User: What surface of the arsenic resistance transcriptional regulator ArsR1, from Clostridia, does this antibody Fv cover?

Target: MDRLQELFKILADETRLRILLLLYRKELCVCEISNILQVSQPKVSRHLAKLRDLGYVRDERQGQWIFYHLRIDNQLSKEILEKIISHIQEYPAALKDLERLSEMEKNKRLCERKNL

Starting design: VH: EVQLLESGGGLVQPGGSLRLSCAASGFTFSNYAMSWVRQAPGKGLEWVSSISDSGSTTYYADSVKGRFTISRDNSKNTLYLQMNSLRAEDTAVYYCARINDGSSSSSGPLDVWGQGTTVTVSS VL: QAVLTQPASLSASPGASASLTCTLRSGFNIDVFILYWYQQKPGSPPQYLLRYYSDLLKQQGSGVPSRFSGSKDASANAGILLISGLQSEDEADYYCMINYKGILVFGGGTKLTVL

The two are predicted to dock like this:
Amino acid sequence: MDRLQELFKILADETRLRILLLLYRKELCVCEISNILQVSQPKVSRHLAKLRDLGYVRDERQGQWIFYHLRIDNQLSKEILEKIISHIQEYPAALKDLERLSEMEKNKRLCERKNL
Amino acid sequence: EVQLLESGGGLVQPGGSLRLSCAASGFTFSNYAMSWVRQAPGKGLEWVSSISDSGSTTYYADSVKGRFTISRDNSKNTLYLQMNSLRAEDTAVYYCARINDGSSSSSGPLDVWGQGTTVTVSS
Amino acid sequence: QAVLTQPASLSASPGASASLTCTLRSGFNIDVFILYWYQQKPGSPPQYLLRYYSDLLKQQGSGVPSRFSGSKDASANAGILLISGLQSEDEADYYCMINYKGILVFGGGTKLTVL
């Protein structure tokens, strides 16, 4: 039961949920997440540290940048988040975040990633 | 084995009515949303209507709103499409399809299709 | 409303790859949709191939070979069905689909010829 409560506490924070939904789309660095969400880099970093400590994300250095990607080992957590994505059209705030990510990709405003 | 079998197609005059049925077997019908999709001769796929697993929520393409009614009887594992005020443009093969998203919503792939039943609307 | 546009036909050689595009109308963003793909052979009903949202959320239909895969081209606002190692049985019509608030939208279909 404690792990189930923990999941809902994670998802109940608006900023953490928005981070998770972005990372389902693409791995991102702190500056990119901060820009998309319009949330300060220190605040984004604190949420990412919590998500990493709870086993939801991992960081990987690629050149001068540190990228965060989803790594969800719990099958129930994965299924809940994927169900949210399947209904994303019903949530305008989440759509705005994803639209900003798409615009940054189109305009080549993302941090440089390793080839492959 | 999961199967969907459509019936009730035929030749009908413009303005007429027809009721299509889709018999489901090999799965728990009441757990799945369902769709009707049609295909005019030599044309592509056109979604017609969807219904939730309980039947409480229905969706219709603009081209059929007010003329077609989707329904289901979960005790008989049967999906229905009541088609009224038929037009020549409704001539098509009508497919029954299962929506599979792992839940009761009308979101997900059409993962099982029937063989279709032909509706011809002609003078 | 939302419209998906596919080229009417495409030809490719056996053993090669075919890249089938599905372009979403301006004003809608392909990146926020799950894109579904279907194959239809002459005289048969369509069959579900796969769905693609991102590399982290995608699913192959039951029995669909791994040589079928999905992707997106955000700059073109399009989804892509890639068929590698083309075989003669891959000759078929291919349809993309999205779900917009309960409304299912199909593309017009692409006839793939393998020759």

Expert: It covers a largely helical surface, where the target's Tyr24, Ile85, Leu95 and Leu98 lie among polar residues such as Arg25, Lys83, Gln89 and Ser102. Light CDR1 and CDR2 supply most of the interface, while heavy CDR3 reaches target Lys83. Numbering runs sequentially along each chain. All structures and outcomes here are computed, so a prediction rather than an experiment decides how each variant fares.

User: Does the variant with glutamate in place of heavy Asp101 and valine in place of light Leu57 hold the target more tightly?

Expert: Seemingly not; its predicted grip loosens. Heavy Asp101 forms a salt bridge with target Lys83, and light Leu57 rests against target Tyr24, Glu82 and Ile85. The shorter valine may fill that patch poorly, but the variant has no reliable pose to confirm it.

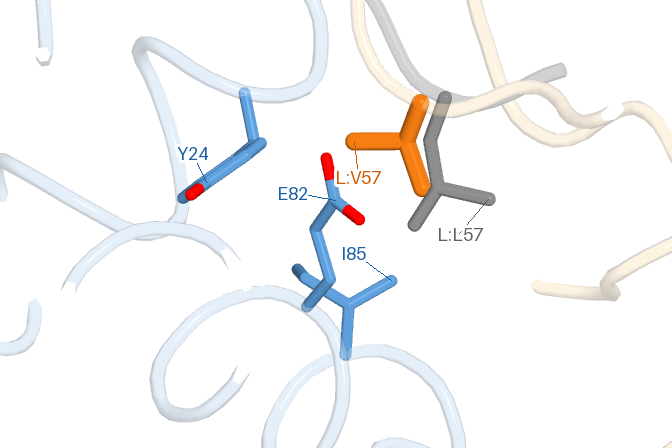
Valine in place of light Leu57, with the old side chain gray, the new one orange, and target Tyr24, Glu82 and Ile85 blue. Here and below, any dashes link polar atoms that lie close in one sampled model; the text follows the consensus of the predictions, so the two can differ.

User: Comment on whether asparagine in place of light Val32, with histidine in place of light Phe33, favors binding.

Expert: The pair is predicted to disfavor it. Light Val32 nestles against target Leu95 and Leu98, and light Phe33 against target Gln89. The new contacts are uncertain, though a polar asparagine plausibly suits those leucines badly.

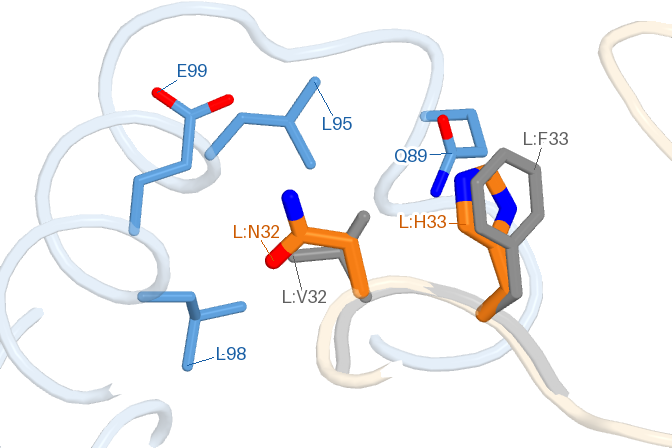
Asparagine and histidine in place of light Val32 and Phe33, overlaid on the earlier pose near target Gln89, Leu95 and Leu98.

User: I'm worried that tryptophan in place of heavy Gly102, glutamine in place of light Asn29 and serine in place of light Val32 might wreck binding. Should I be?

Expert: Yes, binding is predicted to worsen greatly. Heavy Gly102 has no stable contact to lose, but light Asn29 hydrogen-bonds to target Ser102, and serine would offer the target's leucines less nonpolar surface than light Val32. Without a dependable pose, the cause stays open.

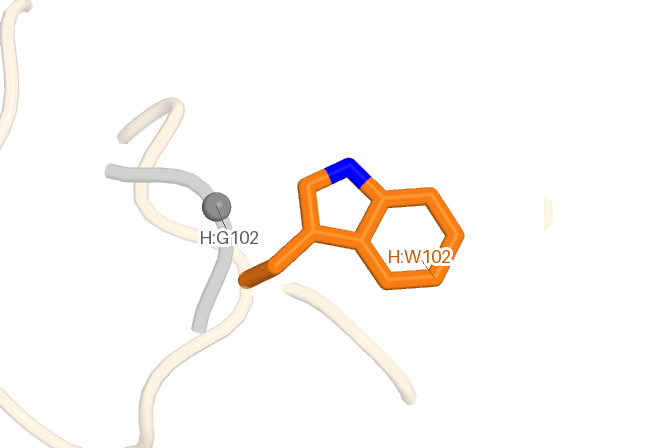
Tryptophan in place of heavy Gly102, overlaid on the earlier pose, with no target residue close enough to draw.

User: True or false: serine in place of light Asn29 and isoleucine in place of light Phe33 would favor binding.

Expert: False; predicted binding falls sharply, and the variant cannot be placed with confidence. Serine may reach target Ser102 less well than asparagine, and branched isoleucine may fit target Gln89 less well than a flat ring.

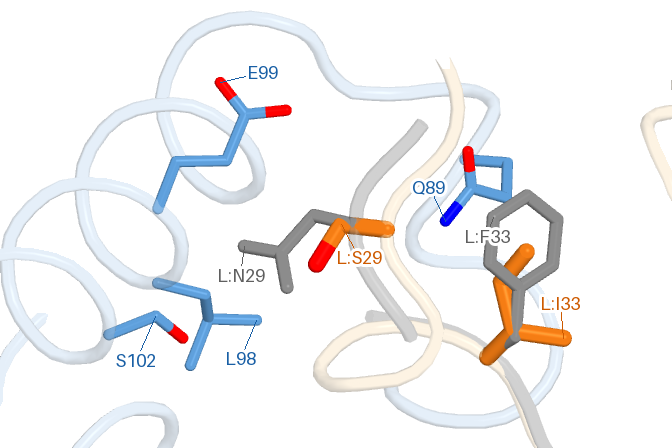
Serine and isoleucine in place of light Asn29 and Phe33, near target Gln89, Glu99 and Ser102.

User: Does the grip tighten with arginine in place of light Asp31, isoleucine in place of light Phe33 and leucine in place of light Ile34?

Expert: Seemingly not; the modelled grip is far looser. Light Asp31 forms a salt bridge with target Arg25 and a hydrogen bond with target Ser102, while light Phe33 and Ile34 touch target Gln89 and Ser86. No clear pose emerges. Arginine might suit nearby target Glu105, but would probably repel target Arg25.

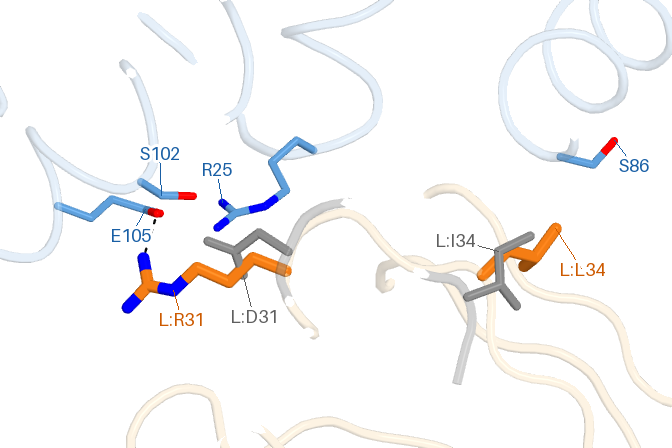
Arginine and leucine in place of light Asp31 and Ile34, near target Arg25, Ser86, Ser102 and Glu105.

User: Comment on leucine in place of light Phe33 with aspartate in place of light Ser54.

Expert: They strongly disfavor predicted binding. Light Ser54 hydrogen-bonds to the backbone of target Tyr24 and lies against target Arg25. Aspartate lacks the hydroxyl and may lose that bond, while leucine removes the ring beside target Gln89. The variant's own geometry is unresolved.

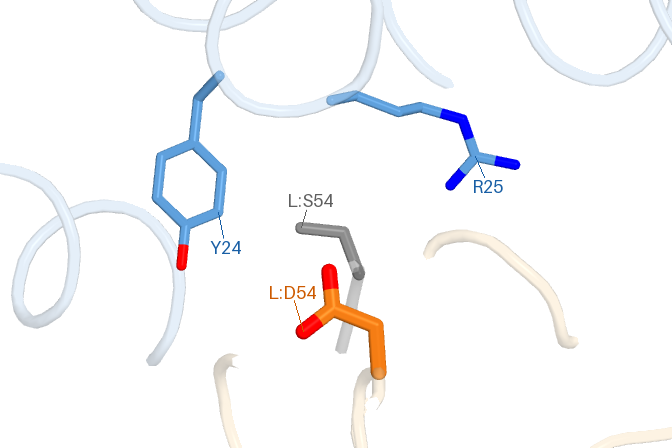
Aspartate in place of light Ser54, beside target Tyr24 and Arg25.

User: Should I worry about leucine in place of heavy Asp101 and methionine in place of light Leu56?

Expert: No, they are expected to enhance binding, and this becomes the best design so far. Heavy Leu101 gives up the salt bridge and backbone hydrogen bond to target Lys83, now only grazing it. Light Met56 keeps the contact with target Tyr24 and adds target Leu70, perhaps through its longer, flexible side chain. Light Tyr100 and Lys101 also settle against target Gln89. Either mutation could account for the gain.

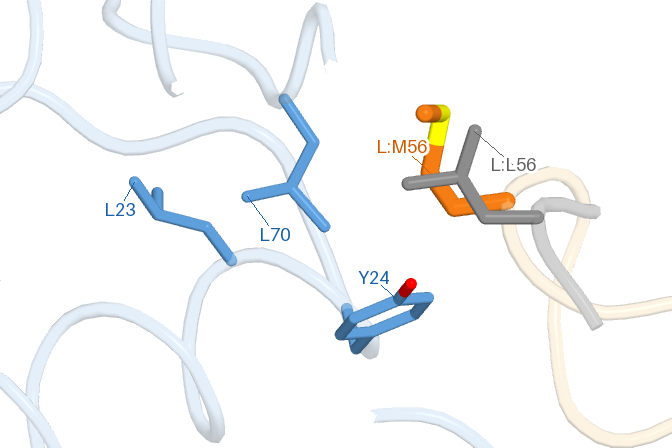
Methionine in place of light Leu56, near target Leu23, Tyr24 and Leu70.

User: True or false: on that new design, threonines in place of heavy Gly102 and Ser107, with leucine in place of light Met56, would favor binding.

Expert: False; they are predicted to disfavor it. Light Leu56 keeps target Tyr24 but loses target Leu70, which fits the idea that reach matters. Heavy Thr107 trades a hydrogen bond to the backbone of target Ser86 for packing against target Ser86 and His87, and heavy position 102 still makes no lasting contact. Light Ile34 also leaves target Ile85.

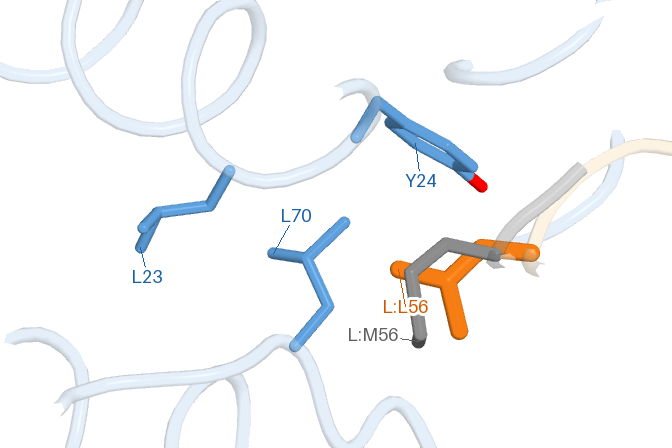
Leucine in place of light Met56, near target Leu23, Tyr24 and Leu70.

User: Does the variant with lysine in place of light Ser54 and histidine in place of light Lys101 hold on more tightly?

Expert: Seemingly not; its computed grip loosens greatly, leaving no trustworthy pose. A long, positive lysine may be crowded and repelled where serine fits beside target Arg25. Histidine may also disturb the contact of light Lys101 with target Gln89.

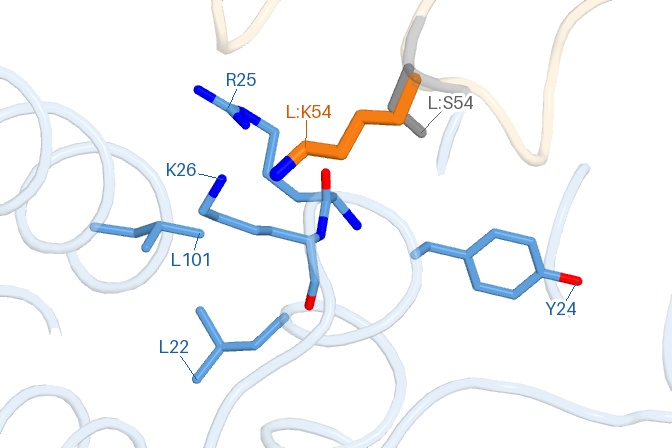
Lysine in place of light Ser54, overlaid on the earlier pose near target Tyr24, Arg25 and Lys26.

User: Do leucine in place of light Asp31 and alanine in place of light Ser54 favor or disfavor binding?

Expert: They disfavor it heavily in the prediction. The pose is uncertain, but leucine cannot reproduce the salt bridge to target Arg25, nor can alanine's side chain hydrogen-bond to the backbone of target Tyr24.

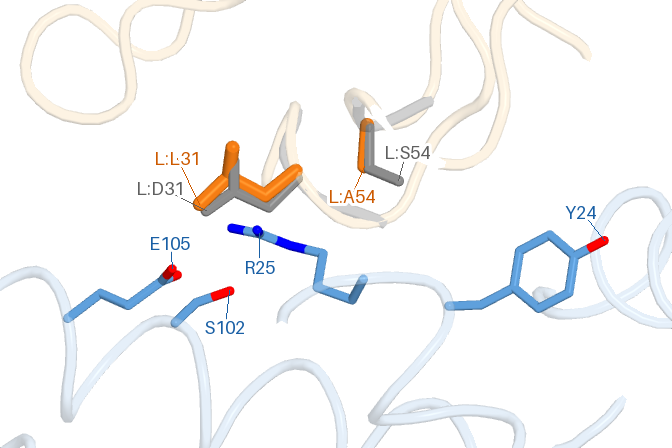
Leucine and alanine in place of light Asp31 and Ser54, near target Tyr24, Arg25 and Ser102.

User: Might isoleucine in place of light Val32 and phenylalanine in place of light Leu57 wreck binding?

Expert: No, predicted binding improves, and both join the best design so far. Light Ile32 keeps the backbone hydrogen bond to target Gln89 and the packing against target Leu95 and Leu98, and now touches target Glu99, as does light Asn29. Light Phe57 meets target Tyr24, Glu82 and Ile85, as leucine does. Larger nonpolar side chains may fill these patches better, even though light Ile34 slips off target Ile85, and light Tyr100 and Lys101 ease away from target Gln89.

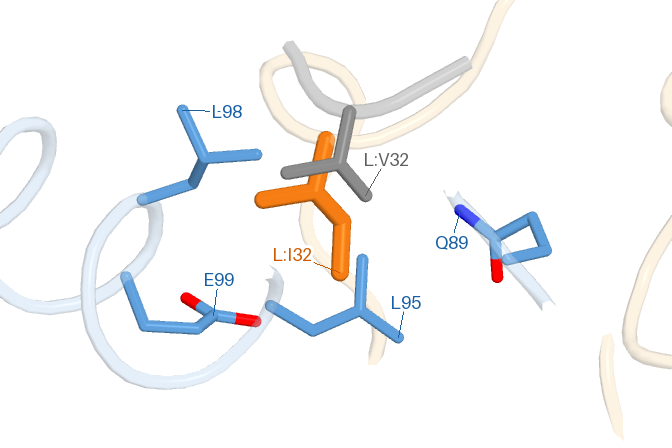
Isoleucine in place of light Val32, near target Gln89, Leu95, Leu98 and Glu99.

User: True or false: aspartate in place of light Asn29 and tryptophan in place of light Ser54 would improve on that design.

Expert: False; modelled binding is far weaker. Light Asp29 keeps the bond to target Ser102 and gains a salt bridge with target Lys106, but loses target Glu99. Light Trp54 lies against target Tyr24, Arg25 and Leu98 without serine's hydrogen bond. Light Asp31 loses its bond to target Ser102, and light Tyr53 exchanges target Arg25 for Ile88. The added contacts apparently cannot replace the lost hydrogen bonds.

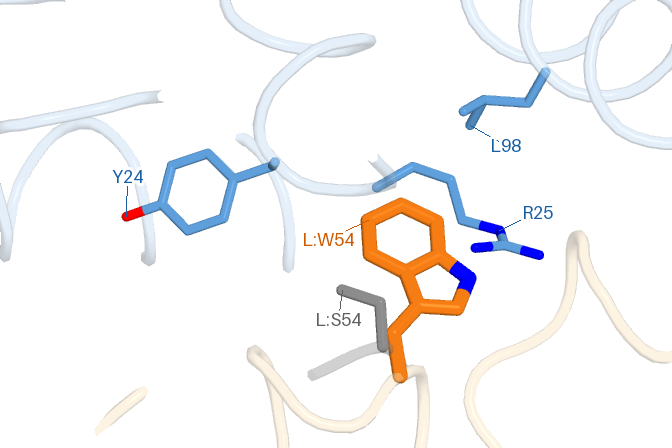
Tryptophan in place of light Ser54, near target Tyr24, Arg25 and Leu98.

User: Is the hold tighter with histidine in place of heavy Ser104, aspartate in place of light Tyr53 and threonine in place of light Tyr100?

Expert: Seemingly not; it is predicted to be much looser. Light Tyr53 leans on target Tyr24, Arg25 and Ile85, heavy Ser104 meets target Glu79, and light Tyr100 only brushes target Gln89. Replacing the ring of light Tyr53 with a small charged group is a plausible cause, though no firm pose shows it.

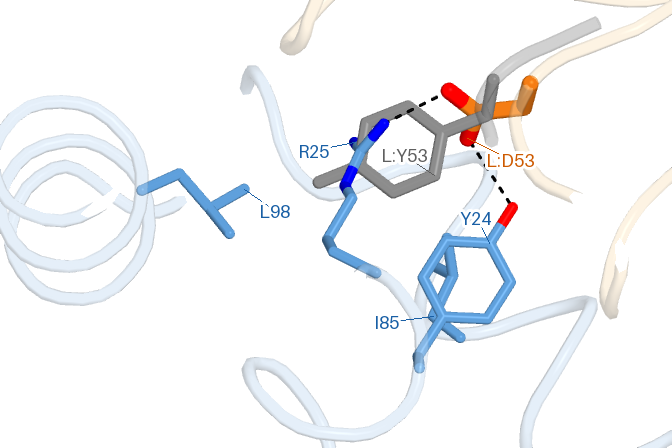
Aspartate in place of light Tyr53, near target Tyr24, Arg25, Ile85 and Leu98.

User: Comment on tryptophan in place of heavy Gly102 with serine in place of light Asn29.

Expert: They markedly disfavor computed binding. Light Ser29 still bonds to target Ser102 but loses the hydrogen bond and packing with target Glu99, perhaps because it is too short. Heavy Trp102, like glycine, merely skims target Lys83. Light Ile34 regains target Ile85, apparently without making up the loss.

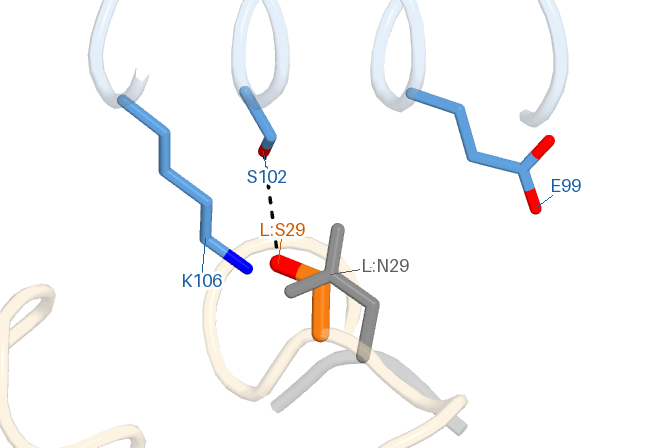
Serine in place of light Asn29, near target Glu99, Ser102 and Lys106.

User: I'm worried about histidine in place of light Phe33, leucine in place of light Asn99 and serine in place of light Tyr100. Should I be?

Expert: No, they are predicted to enhance binding, and all are carried forward. Light Ser100 sits against target Gln89, which tyrosine only brushes, while light His33 largely gives up phenylalanine's contact there. Light Leu99, like asparagine, hardly reaches it. Light Lys101 gains target Glu90. Smaller side chains may let light CDR3 settle closer, but no single mutation can take the credit.

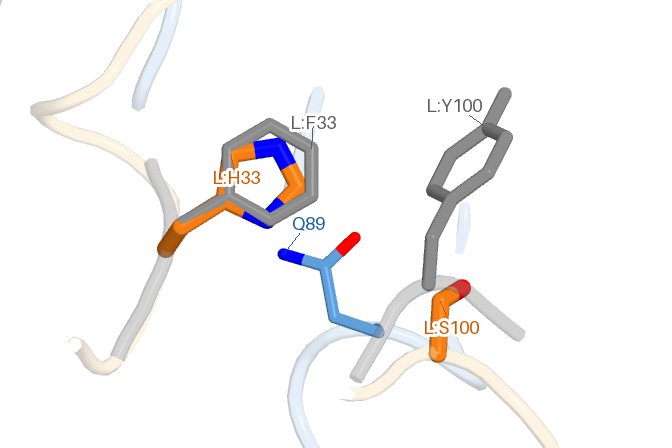
Histidine and serine in place of light Phe33 and Tyr100, beside target Gln89.

User: True or false: relative to the best design so far, glutamine in place of light Arg51 and threonine in place of light Ser100 would favor binding.

Expert: False; predicted binding stays about the same, so neither is kept. Light position 51, in the framework, loses a faint contact with target Ser86, and light Thr100 only grazes target Gln89. This suggests that serine's closer contact is not decisive by itself.

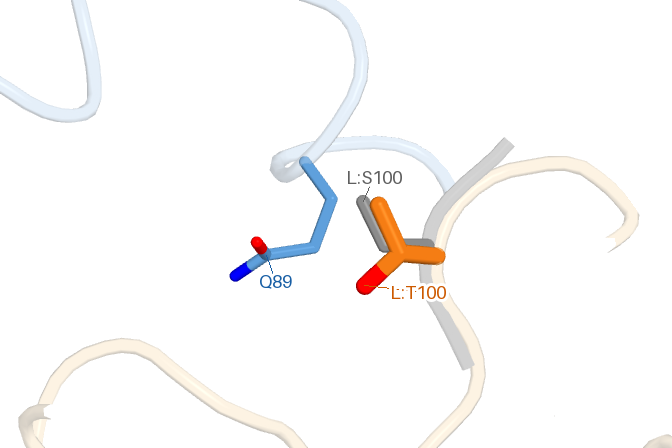
Threonine in place of light Ser100, beside target Gln89.

User: Which design comes out best overall?

Expert: It is the one carrying heavy Leu101 and light Ile32, His33, Met56, Phe57, Leu99 and Ser100. Its predicted binding is far better than the starting design's, and its interface is confidently modelled, with heavy Leu101 now resting on target His87.

Final design: VH: EVQLLESGGGLVQPGGSLRLSCAASGFTFSNYAMSWVRQAPGKGLEWVSSISDSGSTTYYADSVKGRFTISRDNSKNTLYLQMNSLRAEDTAVYYCARINLGSSSSSGPLDVWGQGTTVTVSS VL: QAVLTQPASLSASPGASASLTCTLRSGFNIDIHILYWYQQKPGSPPQYLLRYYSDMFKQQGSGVPSRFSGSKDASANAGILLISGLQSEDEADYYCMILSKGILVFGGGTKLTVL

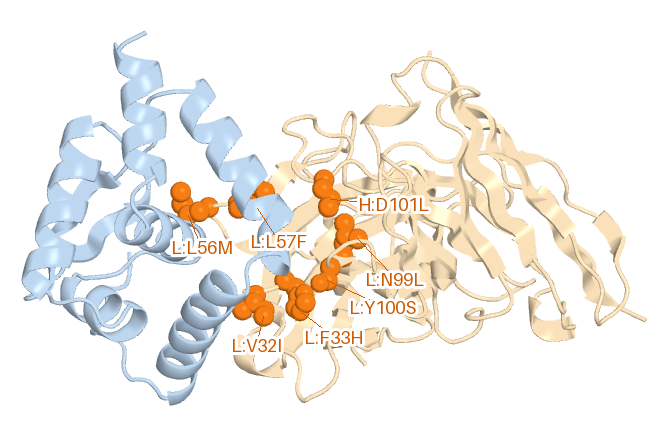
The final complex, with the target pale blue, the binder pale orange and the side chains that differ from the start as orange spheres.

User: What does this target want from a binder?

Expert: The predictions favor well-fitted polar residues on the light chain: Asn29 bonding to target Glu99 and Ser102, Asp31 pairing with target Arg25, and a small Ser54 bonding to the backbone of target Tyr24. Every variant that alters one of these fares far worse, although the mutations always come in groups, so individual roles are inferred.

Around them, the predictions favor ample nonpolar packing: light Ile32 on target Leu95 and Leu98, light Met56 reaching target Leu70, and aromatic light Tyr53 and Phe57 by target Ile85. Serine or threonine suits light position 100, and the salt bridge from heavy position 101 appears dispensable. They argue against polar side chains at light position 32, shorter ones at light 56 and 57, aspartate at light 53, and trading the hydroxyl of light Ser54 for bulk or charge.